The target is a bacterial CoA pyrophosphatase, an enzyme that hydrolyses coenzyme A. Its sequence is: MSGKRVSKGQLCLDRLEQYFAEQTSEKEIFHPDPTINSLAHNKKDALKNAAVLIAASRENVNLTSSIILTLRSQNLKSHAGQVSLPGGTTDATDINAIDTALREAQEEIALSKDRVTVLGCLGKIALPSGYLVTPVVGLIDSFKNLSPFPGEVDEIFFVPLTTILDPNAYKTHTKEFDSGDHQILEIQHSNHRIWGATAAILFHLANEIESHIKKTY

The site brings together several kinds of surface. Target strands present Lys175, Phe177, His182, Ile184 and Trp195, and a helical stretch contributes Thr35, Leu39 and Lys43. Loops supply Ser78 and His79, Pro128 and Ser129, and Asp178 and Ser179.

The binder is a helical miniprotein of 67 residues, with this starting sequence: GASKKEIYELLDKLYDLLENGDANDESLDEILKSLKDYGISIEEFIDLFEIIFGEAPTEFIEFLKKQ

Co-folded model of the target and the binder:
Amino acid sequence: MSGKRVSKGQLCLDRLEQYFAEQTSEKEIFHPDPTINSLAHNKKDALKNAAVLIAASRENVNLTSSIILTLRSQNLKSHAGQVSLPGGTTDATDINAIDTALREAQEEIALSKDRVTVLGCLGKIALPSGYLVTPVVGLIDSFKNLSPFPGEVDEIFFVPLTTILDPNAYKTHTKEFDSGDHQILEIQHSNHRIWGATAAILFHLANEIESHIKKTY
Amino acid sequence: GASKKEIYELLDKLYDLLENGDANDESLDEILKSLKDYGISIEEFIDLFEIIFGEAPTEFIEFLKKQ
Repeated sequence: MSGKRVSKGQLCLDRLEQYFAEQTSEKEIFHPDPTINSLAHNKKDALKNAAVLIAASRENVNLTSSIILTLRSQNLKSHAGQVSLPGGTTDATDINAIDTALREAQEEIALSKDRVTVLGCLGKIALPSGYLVTPVVGLIDSFKNLSPFPGEVDEIFFVPLTTILDPNAYKTHTKEFDSGDHQILEIQHSNHRIWGATAAILFHLANEIESHIKKTY
Repeated sequence: GASKKEIYELLDKLYDLLENGDANDESLDEILKSLKDYGISIEEFIDLFEIIFGEAPTEFIEFLKKQ
């Protein structure tokens, strides 16, 4: 027992599972730019419900535990060319945010609902685009048989959980305008820039898990 | 110059036009006229749109190339 080492990927996965097993609240997610949060708040009574899926793989010999991200098609009217989590707007068939996240993942990347073990949800994030987004967190055994839906998703890619859950992997910088400054949160992985709402959601998760570990130890 | 409220209301108006499929030469020209009336840099407005909404206002950029 004492001679065996847990990989960093497996440790991150264990911490993710422990967080949701012990979760007592779903703290609201805020963008680091206060102006973006204020703009979203002004739309509070008109926000449309949406959900996204943070699907983490189990560790295996060929791939460290990772999450699924997508590169949205350049031909979409909105979010064209953006890195995002699988997800979308609630529709009439959805019972809850979990249904929304799983249905959209099935449509966008061919991830069957029965492959996802749902761990829980994070708090919501309100966006200036008029959406109130619930992040759903789940586990899958592997990334086999995923495929991008033509015209909606250009690429499916994977980012190690060790990167996603490290708050120090995220960079914040200020962009200055005559009208006022804005805070930009981002994380880079390979040739993919992750920023905006996706980065805010993932950064929140990283900080929630880190804070939970500190309370335990 | 324009107040922060006026700039963000115009950004929001453009987003709604693009999202709802209501962007056309007439509606986009109204946005451009408001930018000029407020004295807002077009370059700054596009950059702000991308920061706030997470995407480029592609139809508006294409409209501007025609002007």

Its first helix sets Tyr8 against the target's Thr35, Leu39 and His182, and pairs Asp12 with the target's Lys43. Its third helix lays Leu48, Ile51, Ile52 and Phe53 across the surface from the target's Phe177 to Pro128, and the following loop runs past the target's His79 and Gln82. All structures here are computed, and effects on binding are inferred from those models rather than measured. Each mutant is made from the best design so far, called the reference, and compared with it.

Probably, E44M with G54D leaves the binder holding the target just as tightly. In the third helix, Met44 stays against the target's Phe177 but gives up the hydrogen bonds that Glu44 makes to the Asp178–Ser179 loop, along with a close approach of like charges at Asp178. In the binder's loop, Asp54 keeps the backbone hydrogen bond to the target's Gln82, meets Gly196 and bonds to the backbone of Ala197. A loss and a gain may cancel, or both may be small. Neither mutation is kept.

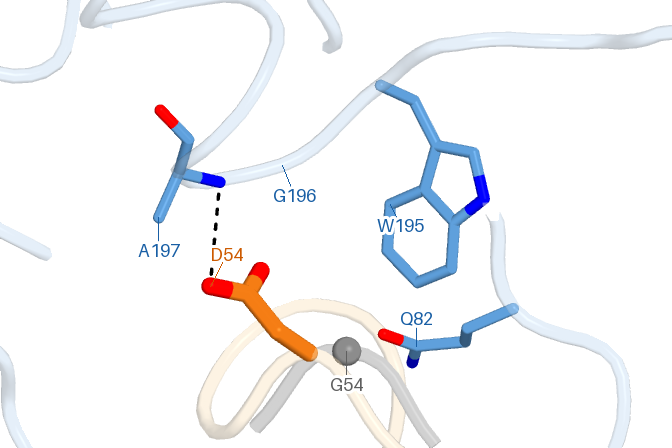
G54D beside the target's Gln82, Trp195, Gly196 and Ala197, with the old side chain gray, the new one orange and target residues blue. Each close-up shows one of several predicted models, with close polar atoms joined by dashes; the text counts only contacts that most of the models share.

E50Q is predicted to make the binder bind no differently. Glu50, in the third helix, only grazes the target's Trp195, whereas the neutral amide rests against the ring. Elsewhere the binder's Glu19 loses its hydrogen bond to the target's Tyr131. The exchange brings no net benefit, and the starting design remains the reference.

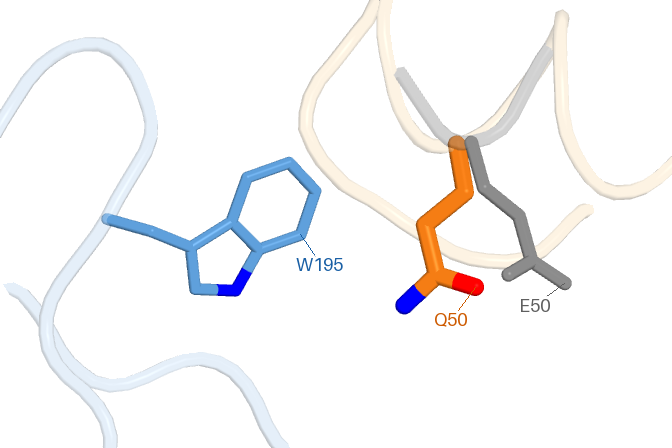
E50Q next to the target's Trp195.

For Y8N with I51W, the binding outlook is likely very negative. The mutant cannot be placed on the target with confidence, so only the original contacts can guide interpretation. Asparagine lacks the ring that the binder's Tyr8 spreads over the target's Thr35, Leu39 and His182. Tryptophan may be too bulky where the binder's Ile51 fits among the target's Lys175, Phe177, His182 and Ile184. Either could be responsible, and both are discarded.

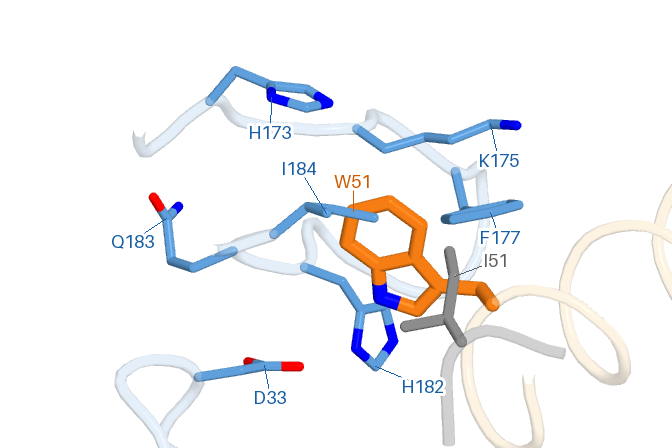
I51W laid onto the earlier design's pose, among the target's Lys175, Phe177, His182 and Ile184.

With I51S alone, predicted binding suffers greatly. Again no reliable arrangement of the complex emerges, but here a single mutation is the cause. Serine is short and polar, and presumably cannot cover the target's Phe177 and Ile184 as isoleucine does. Burying this largely nonpolar patch appears central to recognition, and the binder retains Ile51.

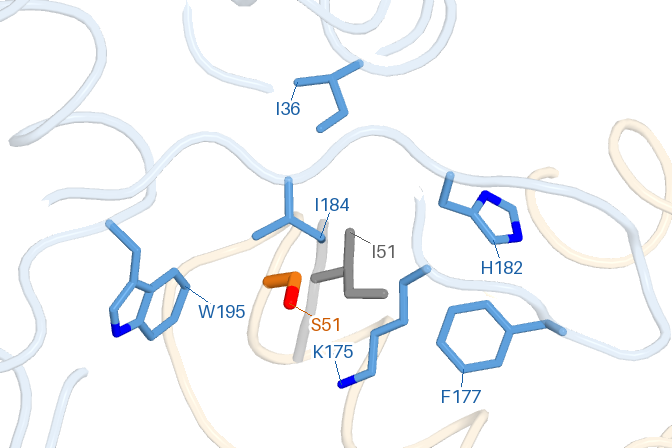
I51S with the target's Lys175, Phe177, His182 and Ile184.

Y15F with F53Y likely favors complex formation. In effect, a hydroxyl group moves from the binder's first helix to its third. Residue 15 still lies against the target's Ser129, and residue 53 against Pro128 and Ser129, so each ring keeps its partners. These contacts do not explain the gain, and neither mutation can be credited separately. The double mutant becomes the reference.

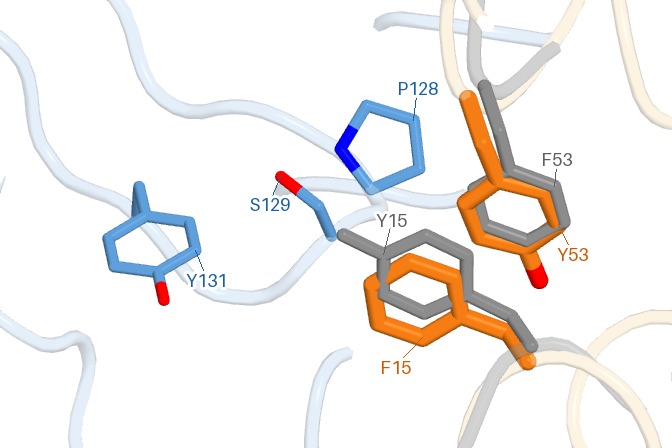
F53Y and Y15F near the target's Pro128, Ser129 and Tyr131.

I51L probably leaves the grip on the target about as firm. Leucine keeps the contacts with the target's Phe177, His182 and Ile184 but not Lys175, which also loses its salt bridge to the binder's Asp47. The binder's Glu44 meanwhile settles against the target's Asp178. An aliphatic side chain of equal size seems to serve despite its different branching. The reference is unchanged.

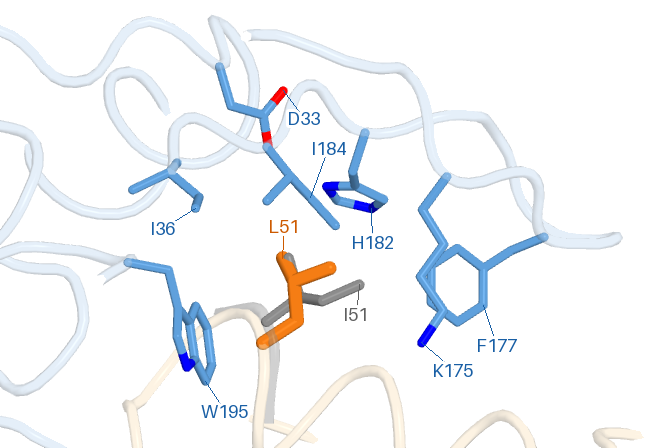
I51L among the target's Lys175, Phe177, His182 and Ile184.

Together, D12E and E55T are expected to make the binder no better and no worse. Glu12 preserves the salt bridge to the target's Lys43 and adds contact through its longer chain. In the binder's loop, Glu55 only brushes the target's Gln82 in this reference, while Thr55 lies against His79 and hydrogen-bonds to its backbone. The added contacts bring no evident advantage, and the pair is set aside.

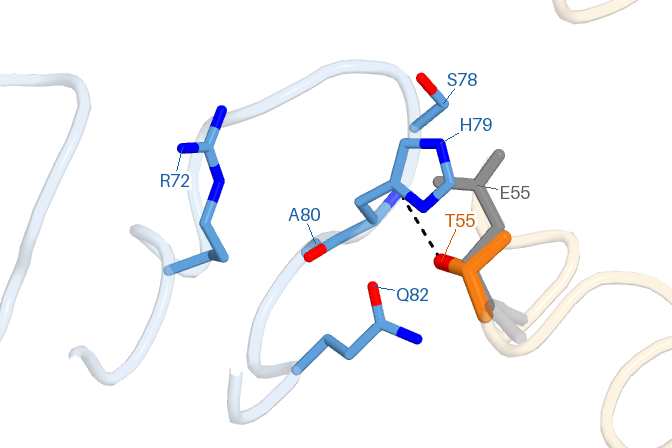
E55T near the target's Ser78, His79 and Gln82.

The binding outlook for E55A is likely neutral. Alanine touches the target's His79 in place of the glutamate's glancing contact with Gln82. Since the carboxylate can be removed without apparent cost, it probably contributes little. The reference keeps Glu55.

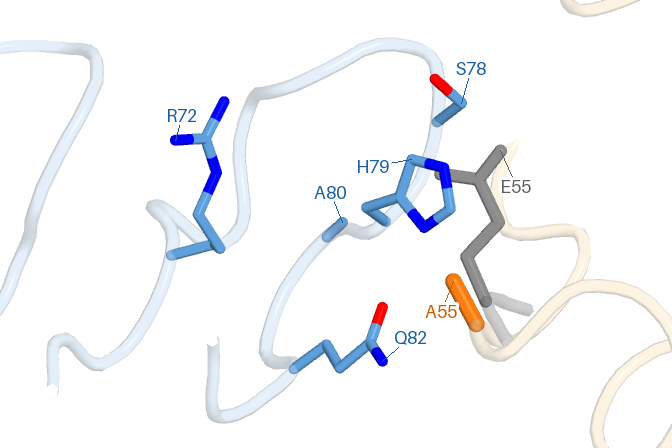
E55A near the target's Ser78, His79 and Gln82.

In the case of E44D, modelled binding is essentially unaffected. The shorter acid still meets the target's Phe177, but it no longer hydrogen-bonds to the Asp178–Ser179 loop or sits close to the charge of Asp178. Those bonds may be worth little when water can replace them, or relief of repulsion may offset their loss. The mutation is not adopted.

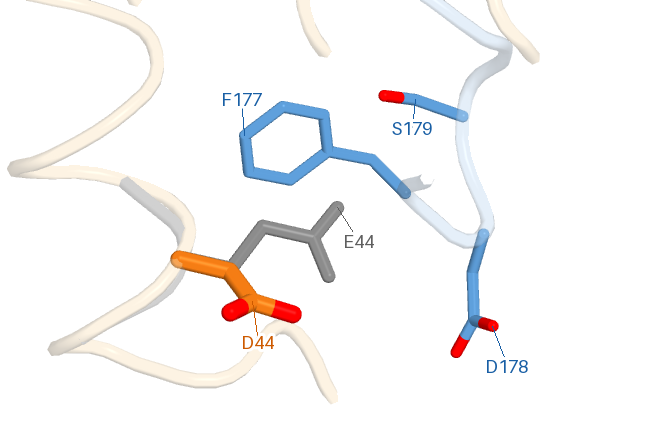
E44D beside the target's Phe177, Asp178 and Ser179.

E50Y with I51S likely disfavors complex formation, and strongly. The binder's Tyr50 leans on the target's Trp195, but Ser51 only skims His182, Ile184 and Trp195, leaving Phe177 and Lys175 behind. The binder's Asp16 gains a salt bridge to the target's Lys43, while its Glu19 and Glu44 lose hydrogen bonds to Tyr131 and the Ser179 backbone. Because I51S is also very damaging alone, it is the probable cause, and the neighboring ring does not rescue it. Both mutations are dropped.

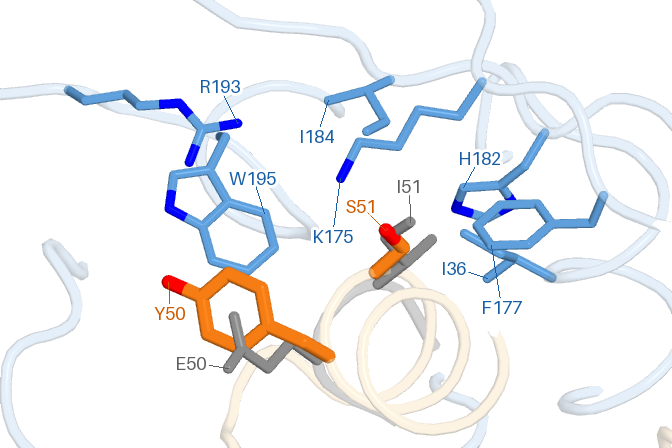
I51S and E50Y with the target's Phe177, His182, Ile184 and Trp195.

Probably, G54E leaves the binder holding the target more tightly. Glycine offers only a backbone hydrogen bond to the target's Gln82. With glutamate, the binder's backbone bonds to His79 instead, while the residue extends along Trp195, Gly196 and Ala197 and hydrogen-bonds to the Ala197 backbone. The gain comes although the binder's Glu19 loses its bond to the target's Tyr131 and its Ile51 loses touch with His182.

A backbone NH is a good partner for a carboxylate, and the methylene groups leading to it can cover nonpolar surface. The earlier Asp54 also bonds to Ala197 but lacks this contact with Trp195, so length may matter, although that mutant differs at other positions too. G54E joins the reference.

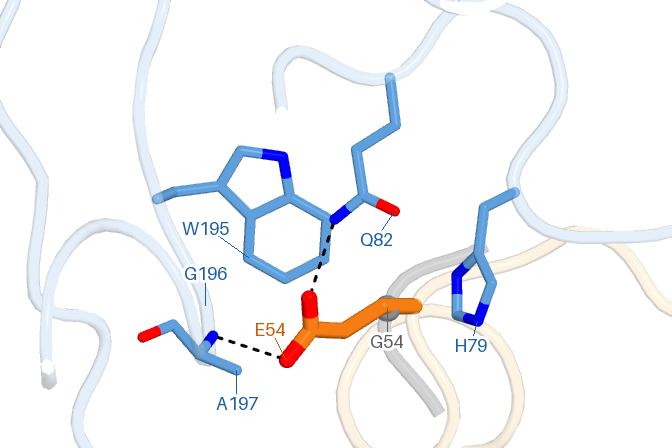
G54E with the target's His79, Gln82, Trp195, Gly196 and Ala197.

E44Q with E50D is predicted to change binding little. The binder's Gln44 touches the target's Phe177 and Asp178 and keeps a hydrogen bond to the Asp178 backbone, shedding both the charge repulsion and the bonds to Ser179. Asp50, like the glutamate before it, scarcely reaches the target's Trp195. Both positions appear permissive, and the reference stands.

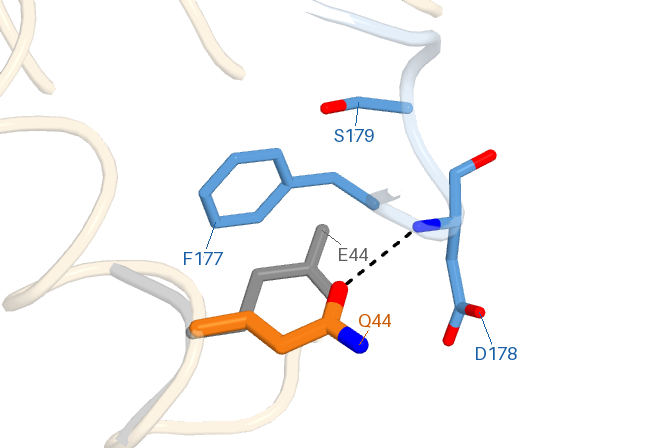
E44Q beside the target's Phe177, Asp178 and Ser179.

For F15H with L48F, the binding outlook is likely negative. The binder's His15 still meets the target's Ser129, and Phe48 adds Ser179 to the leucine's contacts with Phe177 and His182. With no partner lost, the contacts give no clear reason for the decline. Imidazole may be too polar at position 15, or a phenyl ring too large at 48, but the effects cannot be separated. Neither mutation is carried forward.

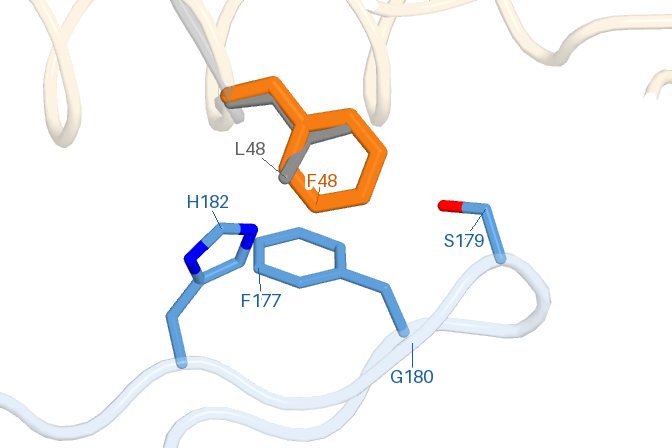
L48F against the target's Phe177, Ser179, Gly180 and His182.

With I51V and E55Q, predicted binding holds steady. The binder's Val51 keeps the target's Phe177 and Ile184 and exchanges Lys175 for His182. Gln55 stays by the target's Ser78, lies against His79 and forms a hydrogen bond to that histidine in place of the bond to its backbone. Valine is not much larger than serine, so its acceptance suggests that nonpolar character matters at position 51. The reference remains as it is.

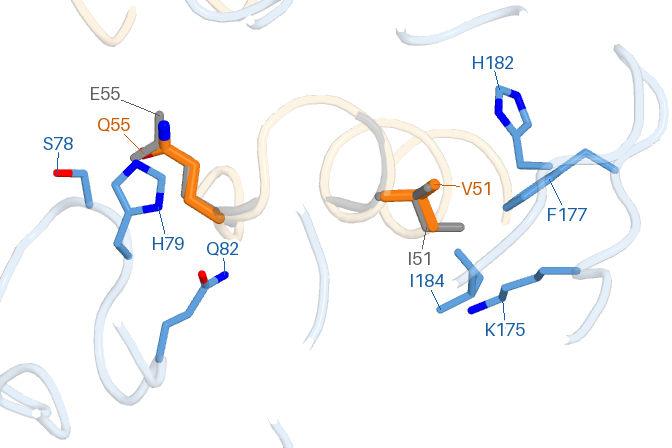
I51V and E55Q with the target's Ser78, His79, Phe177, His182 and Ile184.

D12E on its own likely leaves complex formation unaffected. The salt bridge to the target's Lys43 again survives with some extra side-chain contact, while the binder's Lys4 parts from the target's Ser179. A flexible lysine can presumably accommodate an acid of either length. Asp12 stays.

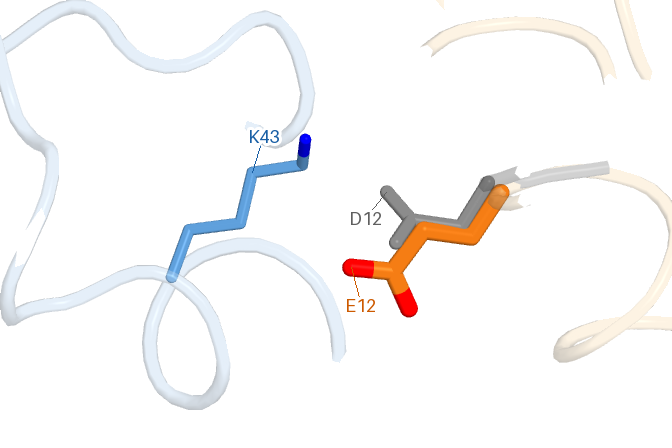
D12E facing the target's Lys43.

E55Q alone probably leaves the binder attached just as tightly. Glutamine remains against the target's Ser78, but the hydrogen bond to the His79 backbone disappears. That bond seems dispensable, in keeping with the tolerance of this loop position. The mutation is not retained.

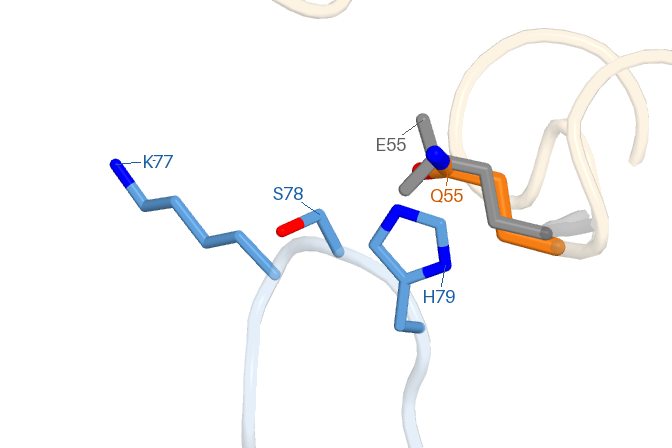
E55Q near the target's Lys77, Ser78 and His79.

K4P with E55Q is expected to make the binder bind much as before. Pro4 only grazes the target's Ser179, which Lys4 rests against, and Gln55 now makes just fleeting contact with the target's Lys77 and His79. Proline is often tolerated in the first turn of a helix, where its missing NH costs little. Both positions appear peripheral, and the reference is unchanged.

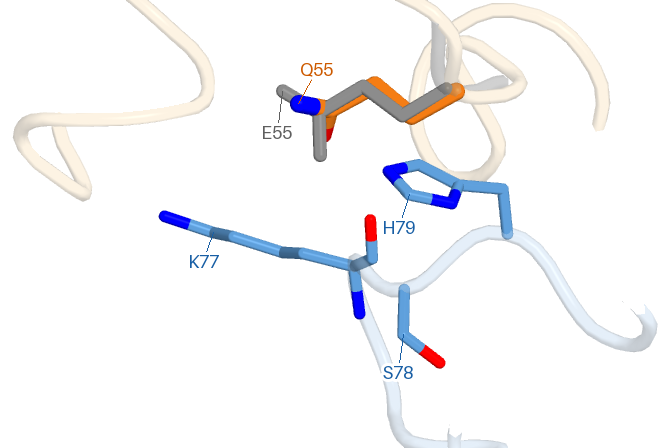
E55Q with the target's Lys77, Ser78 and His79, in the mutant that also carries K4P.

The best design overall carries Y15F, F53Y and G54E. It is predicted to bind better than the starting design, and its interface is modelled with confidence. Its sequence is: GASKKEIYELLDKLFDLLENGDANDESLDEILKSLKDYGISIEEFIDLFEIIYEEAPTEFIEFLKKQ

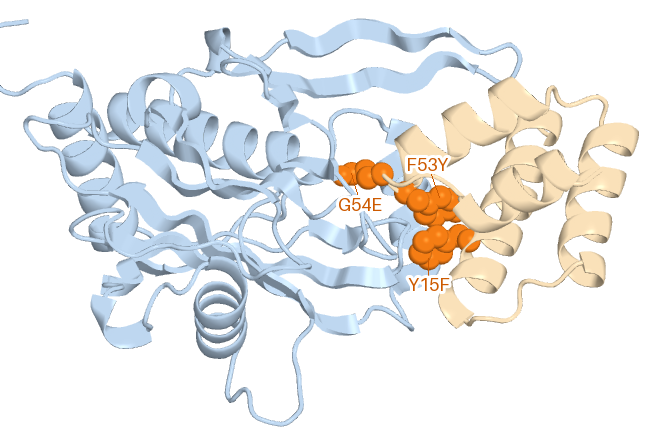
The final complex, with the target pale blue, the binder pale orange and the side chains that differ from the start as orange spheres.

The predictions favor, above all, an aliphatic side chain at binder position 51 to cover the target's Phe177 and Ile184. Isoleucine, leucine and valine all serve, whereas serine should be avoided. Around it, the binder's Leu48 meets the target's Phe177 and His182, Ile52 meets Leu39 and Pro128, and Tyr8 spans Thr35, Leu39 and His182, although none of these is tested alone. The combinations of Asn8 with Trp51 and of His15 with Phe48 are disfavored.

Beside this core, the models prefer the binder's Phe15 and Tyr53, as a pair, over the target's Pro128–Ser129 loop. They also favor glutamate at position 54, long enough to lie along the target's Trp195 and bond to the Ala197 backbone. Either acid at position 12 pairs with the target's Lys43. Binder positions 4, 44, 50 and 55 accept substitutions, but adding or removing contacts there shows little effect on predicted binding.